The surface we are looking at is a patch of loops and neighbouring strands, with hydrophobic side chains lying between a pair of lysines and an arginine. It belongs to CooA-1, the carbon monoxide oxidation system transcription regulator from Bacillota, and the binder covering it is a nanobody of 121 residues. Every structure and binding outcome here is computed, and none is measured.

Here is the target: MRLTDTNLLEVLNSEEYSGVLKEFREQRYSKKAILYTPNTERNLVFLVKSGRVRVYLAYEDKEFTLAILEAGDIFCTHTRAFIQAMEDTTILYTDIRNFQNIVVEFPAFSLNMVKVLGDLLKNSLTIINGLVFKDARLRLAEFLVQAAMDTGLKVPQGIKLELGLNTEEIALMLGTTRQTVSVLLNDFKKMGILERVNQRTLLLKDLQKLKEFSSGV

And here is the starting nanobody: QVQLVESGGGMVQPGGSLRLSCAASGFTISDSNMHWVRRAPGKGPEWVSTILAYQGRKSYADSVEGRFTISRDNAKNTLYLQMNSLKPEDTALYYCAKSDPGEIAHIYDYWGQGTQVTVSS

Predicted starting complex, target first:
């Protein structure tokens, strides 16, 4: 899932901000390369130009994916998170002091940054609420309902969900195991709620029944 | 003075194994992010594997995952790449590289001179 609805790359490519992108440096990463770690001391701001990265926490042998960033998404370093390329990825980056000057020089840009920060906070609180109060079955059901609402394609047989995630990647986003996600997906299949089209695509056959597993839906 | 010296390359048949070594001097290997990067004939550099200073966490390119293992021996200040089930596509000059964990991971501070791996019948 994207961290925020705002596509800052589209904003920065507008004529109003045409000079801002020149202040960023470009770096490329191969799939699975680690871009940043909790030890990264440089305080940088980066945008995904192309590809996808995941932002995740790790302790011993456990990982938890906080977000998957796509083209137009922004994030920063000097956090407790790892950032790893999920595919061949190009980023644009600058240090935080240069980024602050850009925001000051282009005041209308500040409103876009407030929206991004608000979306980041909302998404973080949603993750915390899910981890504290919801079990894996509920979190998976909510994840699939949200995917259907955000990017679902209506077809004669139901709603096609092109998640772009395999079972292990979904498990990392939900803070559970691949085995648990596999069991839960099979349970939903047996109930007639969904079918697997391929490793990264599901057909949702009964959205209403899936919503019945979601808290407060 | 930081130096990285690769060794252990050679010629091997498909399906064979090799173990590359990278002897480090001038710094403590466990305090750095350490990488293997390869350059096949006529191609640019391709990242192969990383072992991070942070908790010794490892990562691998898709093309080598399951076949290659990165490791280090802190007492010998030496980085290793165990390469199993070698394919002709693995033929390349293999470099050991260092990056500072306090900086952007995309900057390789120092490189070795490389060791040649050739996989052919």
């Amino acid at each position: 899932m994207r961290l925020t609805d705002t596509n800052l790359l589209e904003v920065l490519n507008s004529e109003e901000y045409s000079g801002v992108l020149k202040e960023f440096r470009e770096q490329r990463y191969s799939k699975k390369a680690i871009l940043y770690t909790p030890n990264t001391e440089r305080n940088l701001v980066f945008l995904v130009k192309s590809g996808r990265v995941r932002v995740y926490l790790a302790y011993e042998d456990k990982e938890f994916t906080l977000a998957i960033l796509e083209a137009g998404d922004i994030f920063c370093t000097h956090t407790r998170a790892f950032i790893q390329a999920m595919e061949d990825t190009t980023i644009l980056y600058t240090d935080i002091r240069n980024f602050q000057n850009i925001v000051v020089e282009f005041p209308a840009f500040s409103l876009n940054m407030v929206k991004v920060l608000g979306d980041l906070l909302k998404n973080s609180l949603t993750i915390i609420n899910g981890l504290v109060f919801k079990d894996a079955r509920l979190r998976l059901a909510e994840f699939l309902v949200q995917a259907a609402m955000d990017t679902g394609l209506k077809v004669p047989q139901g709603i096609k969900l092109e998640l772009g995630l395999n079972t292990e990647e979904i498990a990392l986003m939900l803070g559970t195991t691949r085995q648990t996600v596999s069991v839960l997906l099979n349970d939903f299949k047996k109930m007639g709620i969904l079918e697997r089209v391929n490793q990264r695509t599901l057909l949702l056959k009964d959205l209403q029944k899936l919503k019945e597993f979601s808290s407060g839906v | 003075q930081v130096q990285l010296v690769e060794s252990g390359g050679g010629m091997v048949q498909p399906g064979g194994s090799l173990r590359l070594s990278c002897a480090a001097s001038g710094f403590t290997i466990s305090d750095s992010n350490m990488h293997w990067v390869r350059r096949a004939p006529g191609k640019g550099p391709e990242w192969v594997s990383t072992i991070l200073a942070y908790q010794g966490r490892k990562s691998y390119a898709d093309s080598v995952e399951g076949r290659f293992t990165i490791s280090r021996d802190n007492a010998k200040n030496t980085l290793y790449l165990q390469m199993n089930s070698l394919k002709p596509e693995d033929t390349a000059l293999y470099y050991c590289a260092k990056s500072d964990p306090g900086e952007i991971a995309h900057i390789y501070d120092y490189w070795g001179q490389g060791t040649q791996v050739t996989v052919s019948s």

We number each chain sequentially, without an antibody scheme. From the binder's framework, Trp47 rests on the target's Lys32 and Ala33, while Asp62 and Glu65 meet the lysine pair. In CDR2, Leu52, Tyr54, Arg57 and Ser59 cover the region around the target's Ile34, Thr37 and Phe82. CDR3 stretches from the target's Glu41 and Arg42 across to its Tyr29.

We begin in CDR2, with tyrosine in place of Arg57, and predicted recognition of the target is far poorer than at the start. The arginine lies against the target's Phe82 and hydrogen bonds to the backbone of its Glu60. A rigid ring may be unable to do both, but this candidate has no reliable pose to inspect.

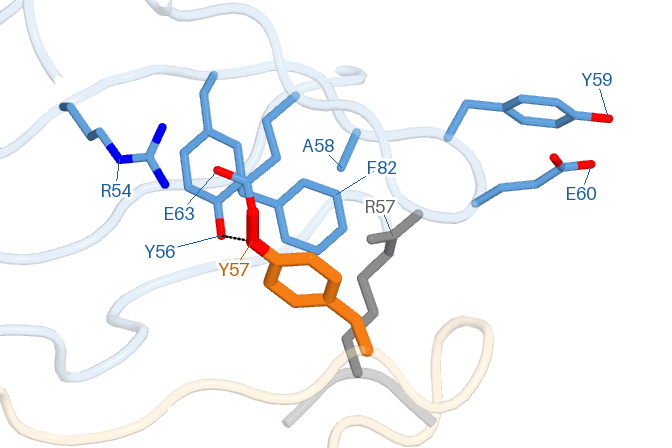
Tyrosine in place of Arg57, with the old side chain gray, the new one orange, and target residues including Glu60 and Phe82 blue. These views use one predicted model apiece and draw its polar contacts as dashes; the text counts only contacts that most of the models share.

Proline in place of Ile104, in CDR3, appears beneficial to predicted binding. Isoleucine touches the target's Leu44 and Tyr93; proline keeps Leu44 and trades Tyr93 for Tyr36. Its ring also restricts the backbone, which may steady the loop. We carry this swap forward.

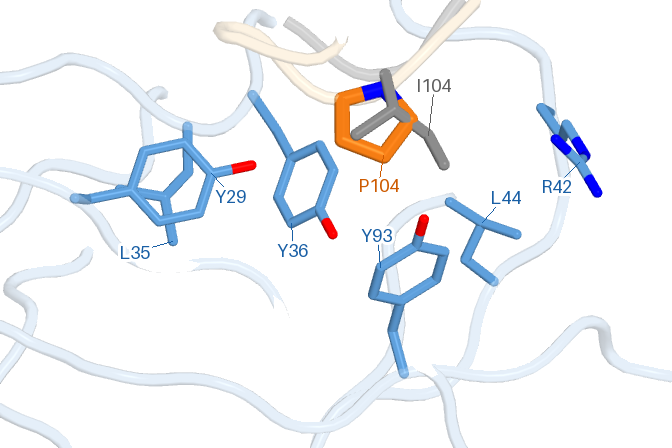
Proline in place of Ile104, among the target's Tyr36, Leu44 and Tyr93.

Now take aspartate in place of Glu103 with leucine in place of Pro104. The computed verdict is neutral, so neither stays. The shorter acid keeps the salt bridge to the target's Arg42, and leucine meets the target's Leu44 and Tyr93, as isoleucine did. One swap could be masking the other.

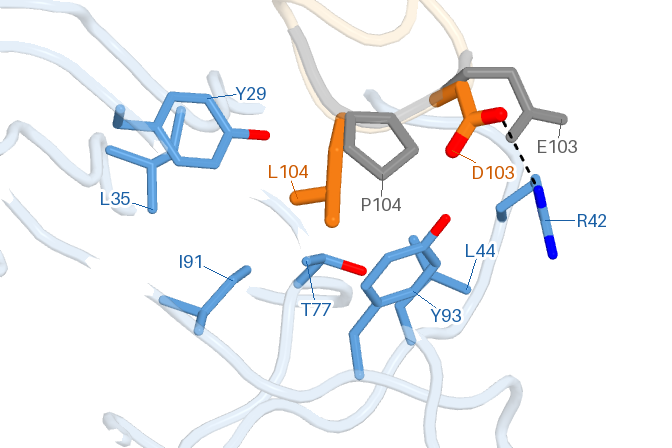
Aspartate at 103 and leucine at 104, near the target's Arg42, Leu44 and Tyr93.

With valine in place of Arg57 and glycine in place of His106, the candidate is predicted to perform far worse than the best design so far. It gives up both the arginine and a CDR3 ring that rests on the target's Tyr29. No dependable pose emerges, and we cannot divide the blame.

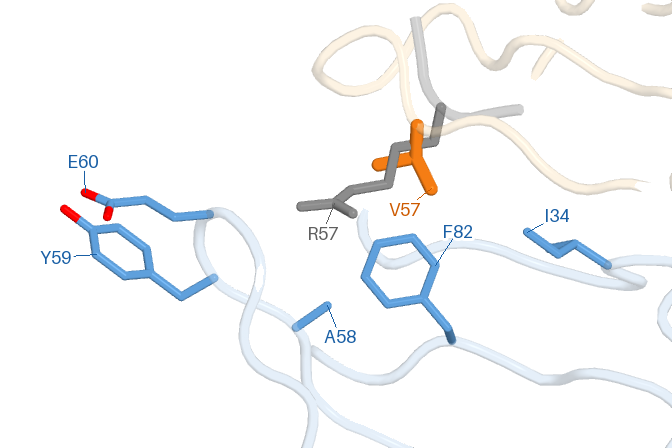
Valine in place of Arg57, near the target's Ala58, Glu60 and Phe82.

With isoleucine in place of Leu52 and glutamine in place of Glu103, modelled recognition is poorer. Position 52 keeps the target's Thr37 and exchanges Ile34 for Phe82, while the binder's Arg57 leaves the target's Ala58 and pairs with its Glu63. Uncharged glutamine only grazes the target's Arg42. That lost salt bridge is one possible cause, though neither swap is isolated.

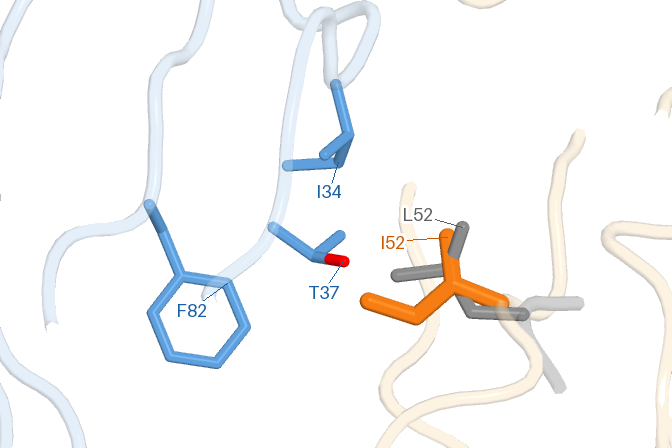
Isoleucine in place of Leu52, beside the target's Ile34, Thr37 and Phe82.

Lysine in place of Arg57 appears detrimental to predicted binding. Lysine keeps the positive charge and still leans on the target's Phe82, but loses Ala58 and the hydrogen bond to the Glu60 backbone. So the site probably needs arginine's flat, hydrogen-donating guanidinium group, beyond charge alone.

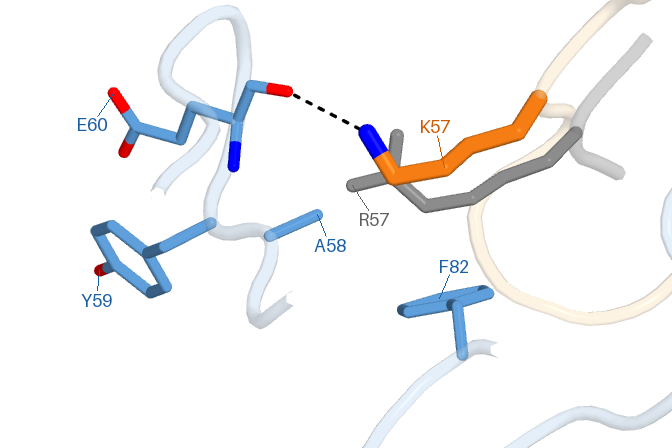
Lysine in place of Arg57, with the target's Ala58, Glu60 and Phe82.

Next comes valine in place of Arg57, glutamate in place of Gly102, tyrosine in place of Pro104 and asparagine in place of Ile107. The computed verdict is a large loss. The binder cannot be placed with confidence, so contacts offer no explanation, although losing Arg57 is already suspect.

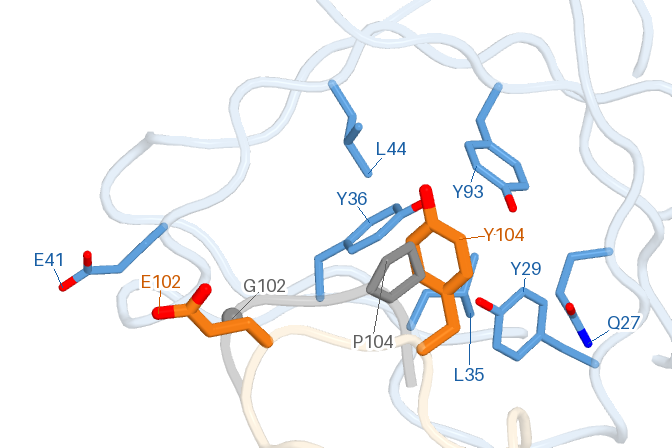
Tyrosine at 104 and glutamate at 102, near the target's Tyr36, Glu41 and Leu44.

Methionine in place of His106 is predicted to perform on par with the best design so far. It preserves the contact with the target's Tyr29 and adds Ala33, suggesting that a flexible hydrophobic chain can stand in for the ring. With no gain, histidine stays.

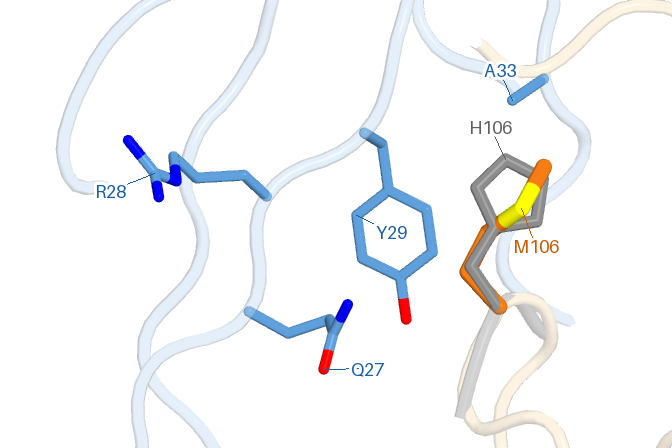
Methionine in place of His106, beside the target's Tyr29 and Ala33.

With aspartate in place of Glu103 and glutamate in place of Ile107, predicted recognition is greatly improved. The isoleucine hardly reaches the target's Gln27 and Tyr93. Glutamate hydrogen bonds to that tyrosine and forms a salt bridge with the target's Arg42, which also pairs with the new aspartate. The binder's Ala105 loses some contact with the target's Tyr29 and Leu35. The added acid is the likelier source of the gain, but the swaps arrive together, and both go forward.

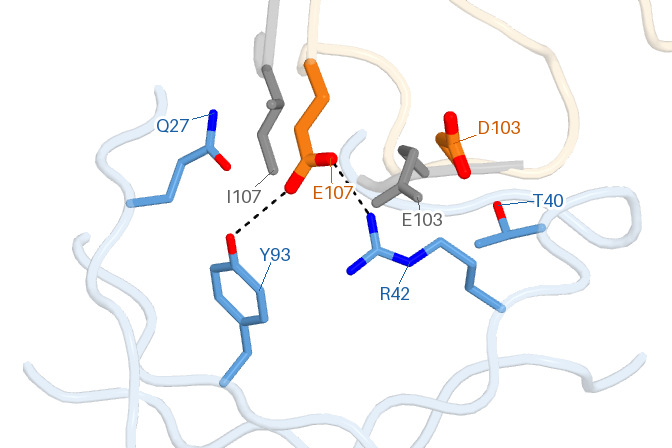
Glutamate at 107 and aspartate at 103, with the target's Arg42 and Tyr93.

Leucine in place of Pro104, now by itself, appears severely detrimental to predicted binding. It keeps the target's Tyr36 and Leu44 and adds Gln27 and Tyr93, but leaves Arg42. Since leucine is tolerated in the earlier candidate lacking Glu107, proline may matter most when the loop must present that acid to the arginine. Notice that touching more of the target need not help.

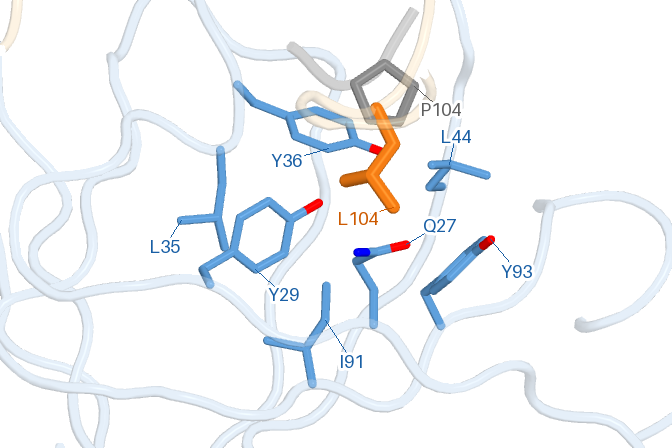
Leucine in place of Pro104, among the target's Gln27, Tyr36, Leu44 and Tyr93.

Consider glutamate in place of Pro101, leucine in place of Pro104, proline in place of Ala105 and glutamine in place of Glu107. The computed verdict is a heavy loss. Glu101 gains a hydrogen bond to the target's Thr37, but the other new residues only skim the surface. Position 107 loses its salt bridge, and the backbone bonds from 105 to the target's Leu35 and from 102 to its Arg42 disappear. Proline has no amide hydrogen to donate, which may explain the break at 105.

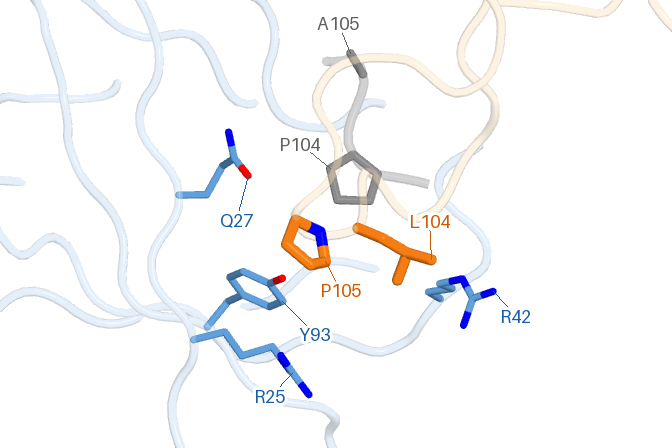
Leucine at 104 and proline at 105, near the target's Gln27, Arg42 and Tyr93, with the old binder laid onto the new pose.

Glycine in place of Asp103 is expected to perform about as well as the best design so far. A salt bridge to the target's Arg42 goes, while the binder's Ala105 regains packing against the target's Leu35. Perhaps an acid at 103 is dispensable once Glu107 engages the same arginine. We keep the aspartate.

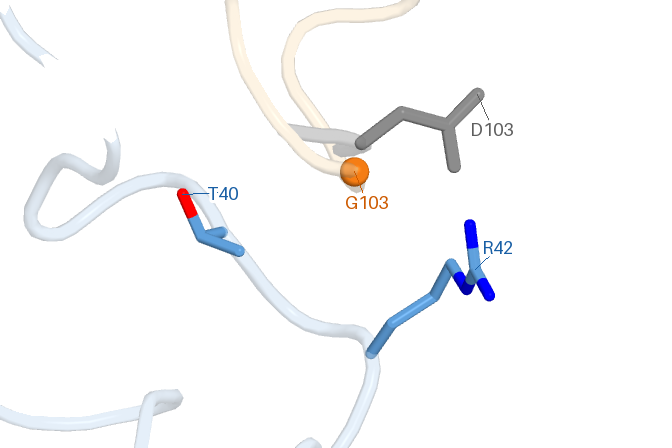
Glycine in place of Asp103, beside the target's Thr40 and Arg42.

With methionine in place of Ala105, modelled recognition is poorer. Locally, it keeps the backbone bond to the target's Leu35 and adds packing there and on Ile34. Elsewhere, the binder's Tyr54 comes off the target's Pro38 and Asn39, and the binder's His106 shifts from the target's Ala33 to Gln27. The long side chain seems to fit at the expense of other contacts.

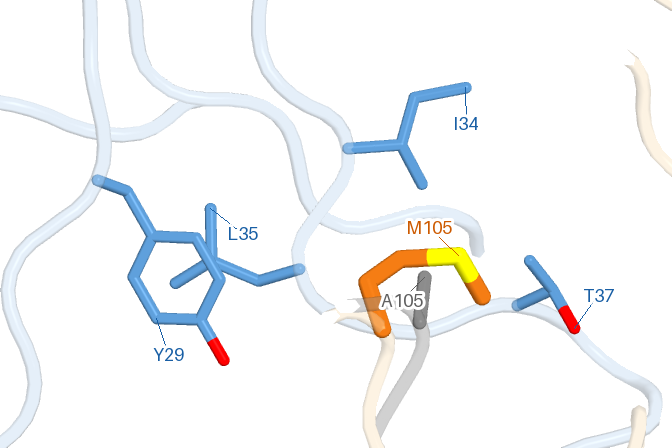
Methionine in place of Ala105, with the target's Ile34 and Leu35.

Tryptophan in place of Arg57, together with glutamine in place of Pro101, appears strongly detrimental to predicted binding. The proline has only glancing contacts to lose, so suspicion falls on removing the arginine. Without a trustworthy pose, that remains an inference.

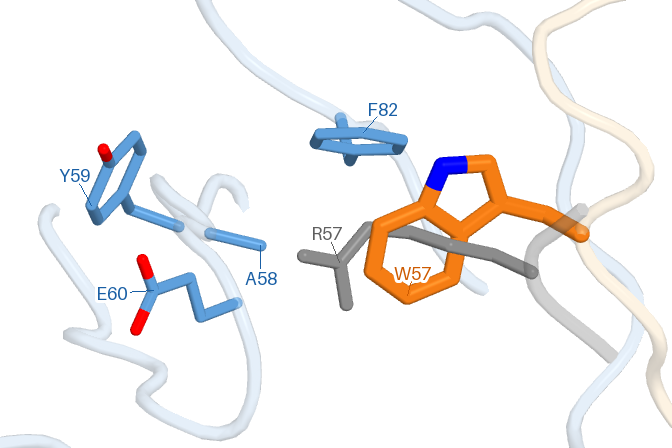
Tryptophan in place of Arg57, near the target's Glu60 and Phe82.

Now we have valine in place of Leu52, serine in place of Arg57, tryptophan in place of Pro104 and aspartate in place of His106. The computed verdict is a large loss. Each replaced residue lies against the target, so CDR2 and CDR3 are disturbed at once, and the pose is too uncertain to say which matters more.

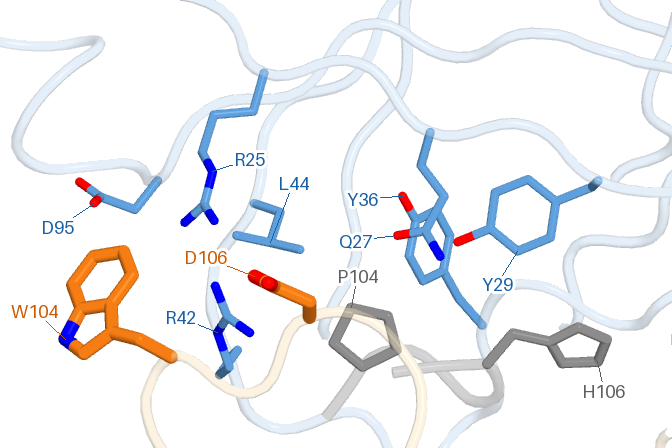
Tryptophan at 104 and aspartate at 106, laid onto the earlier design's pose near the target's Tyr29, Tyr36 and Leu44.

With leucine in place of Tyr54 and tryptophan in place of Gly102, the candidate is predicted to perform far worse. Tyrosine spans the target's Pro38, Asn39 and Phe82, whereas leucine merely brushes Asn39. Tryptophan leans on the target's Glu41 and keeps the backbone bond there, but loses the one to Arg42. The binder's Pro104 and Glu107 also let go of the target's Leu44 and Tyr93, respectively. Either swap could be responsible.

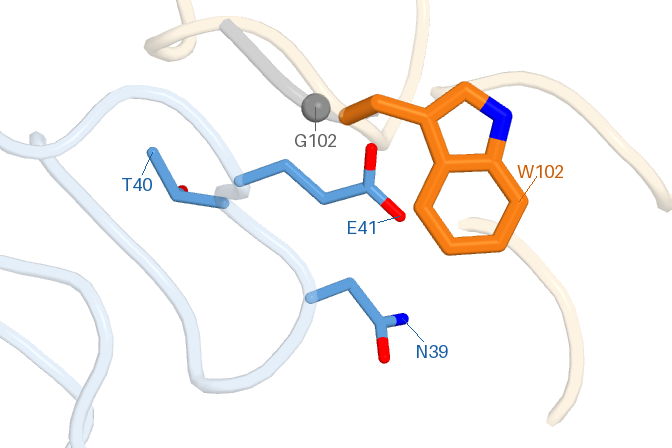
Tryptophan in place of Gly102, beside the target's Asn39, Thr40 and Glu41.

With asparagine in place of Ser59, lysine in place of Gly102, valine in place of Ala105 and methionine in place of His106, predicted recognition is improved. Asparagine stays on the target's Ile34 and adds a hydrogen bond to its Lys32 backbone. Lysine retains both backbone bonds and lies along the target's Glu41. Valine keeps its own backbone bond and nestles against the target's Ile34, Leu35 and Tyr36, plausibly because it is more compact than the methionine tried there. Met106 covers the target's Tyr29 and Ala33, as histidine does. All four go forward, and the credit belongs to the set.

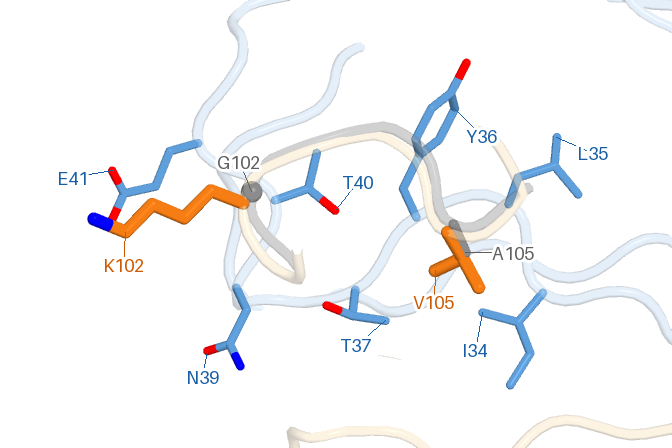
Lysine at 102 and valine at 105, with the target's Ile34, Leu35, Tyr36 and Glu41.

Isoleucine in place of Leu52, methionine in place of Arg57, and tyrosines in place of Pro101 and Lys102 together appear highly detrimental to predicted binding. Isoleucine adds the target's Ile34, and methionine keeps its Phe82 but loses the bond to Glu60. Both tyrosines scarcely touch the surface, and position 102 no longer pairs with the backbone of the target's Glu41 and Arg42. The missing hydrogen bonds probably outweigh the added packing.

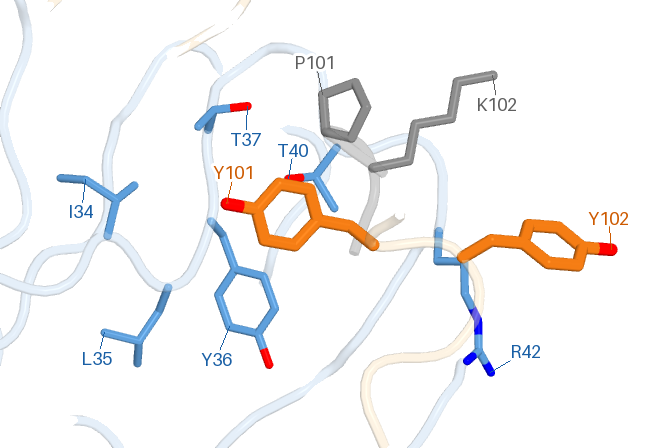
Tyrosines at 101 and 102, near the target's Thr40 and Arg42, with the old binder laid onto the new pose.

The best design overall therefore carries Asn59, Lys102, Asp103, Pro104, Val105, Met106 and Glu107. It is predicted to bind far better than the start, through a confidently modelled interface.

Here is its sequence: QVQLVESGGGMVQPGGSLRLSCAASGFTISDSNMHWVRRAPGKGPEWVSTILAYQGRKNYADSVEGRFTISRDNAKNTLYLQMNSLKPEDTALYYCAKSDPKDPVMEYDYWGQGTQVTVSS

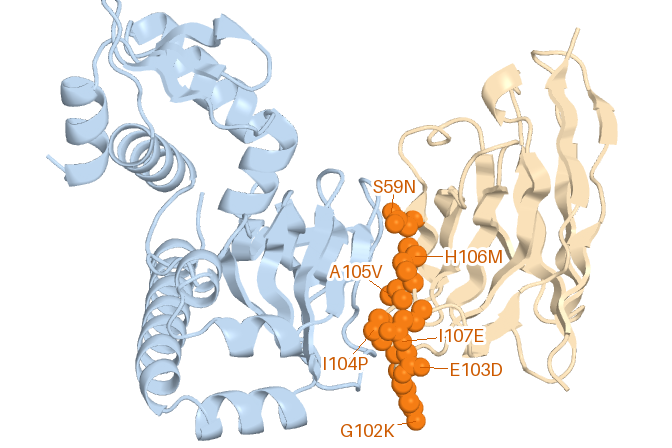
The whole final complex, with the target pale blue, the binder pale orange, and side chains that differ from the start as orange spheres.

So what does this target want? In CDR2, the predictions favor arginine at 57, reaching the target's Glu60 backbone and Phe82; every candidate without it fares worse. They also favor designs retaining Leu52 and the broad ring of Tyr54, though neither is varied alone. The framework's Trp47, Asp62 and Glu65 keep their contacts around the target's lysines, but are untested.

In CDR3, the predictions favor proline at 104, an acid at 107 facing the target's Arg42, and intact backbone pairing at 102 and 105. Small hydrophobic residues suit 105, histidine or methionine suits 106, and 103 can spare its acid when Glu107 is present. Asn59, Lys102, Val105 and Met106 are favored as a group. What the predictions discourage is replacing Arg57, putting long methionine at 105, pairing leucine at 104 with Glu107 and, on the evidence of combined swaps only, placing large aromatic rings at 102 or 104.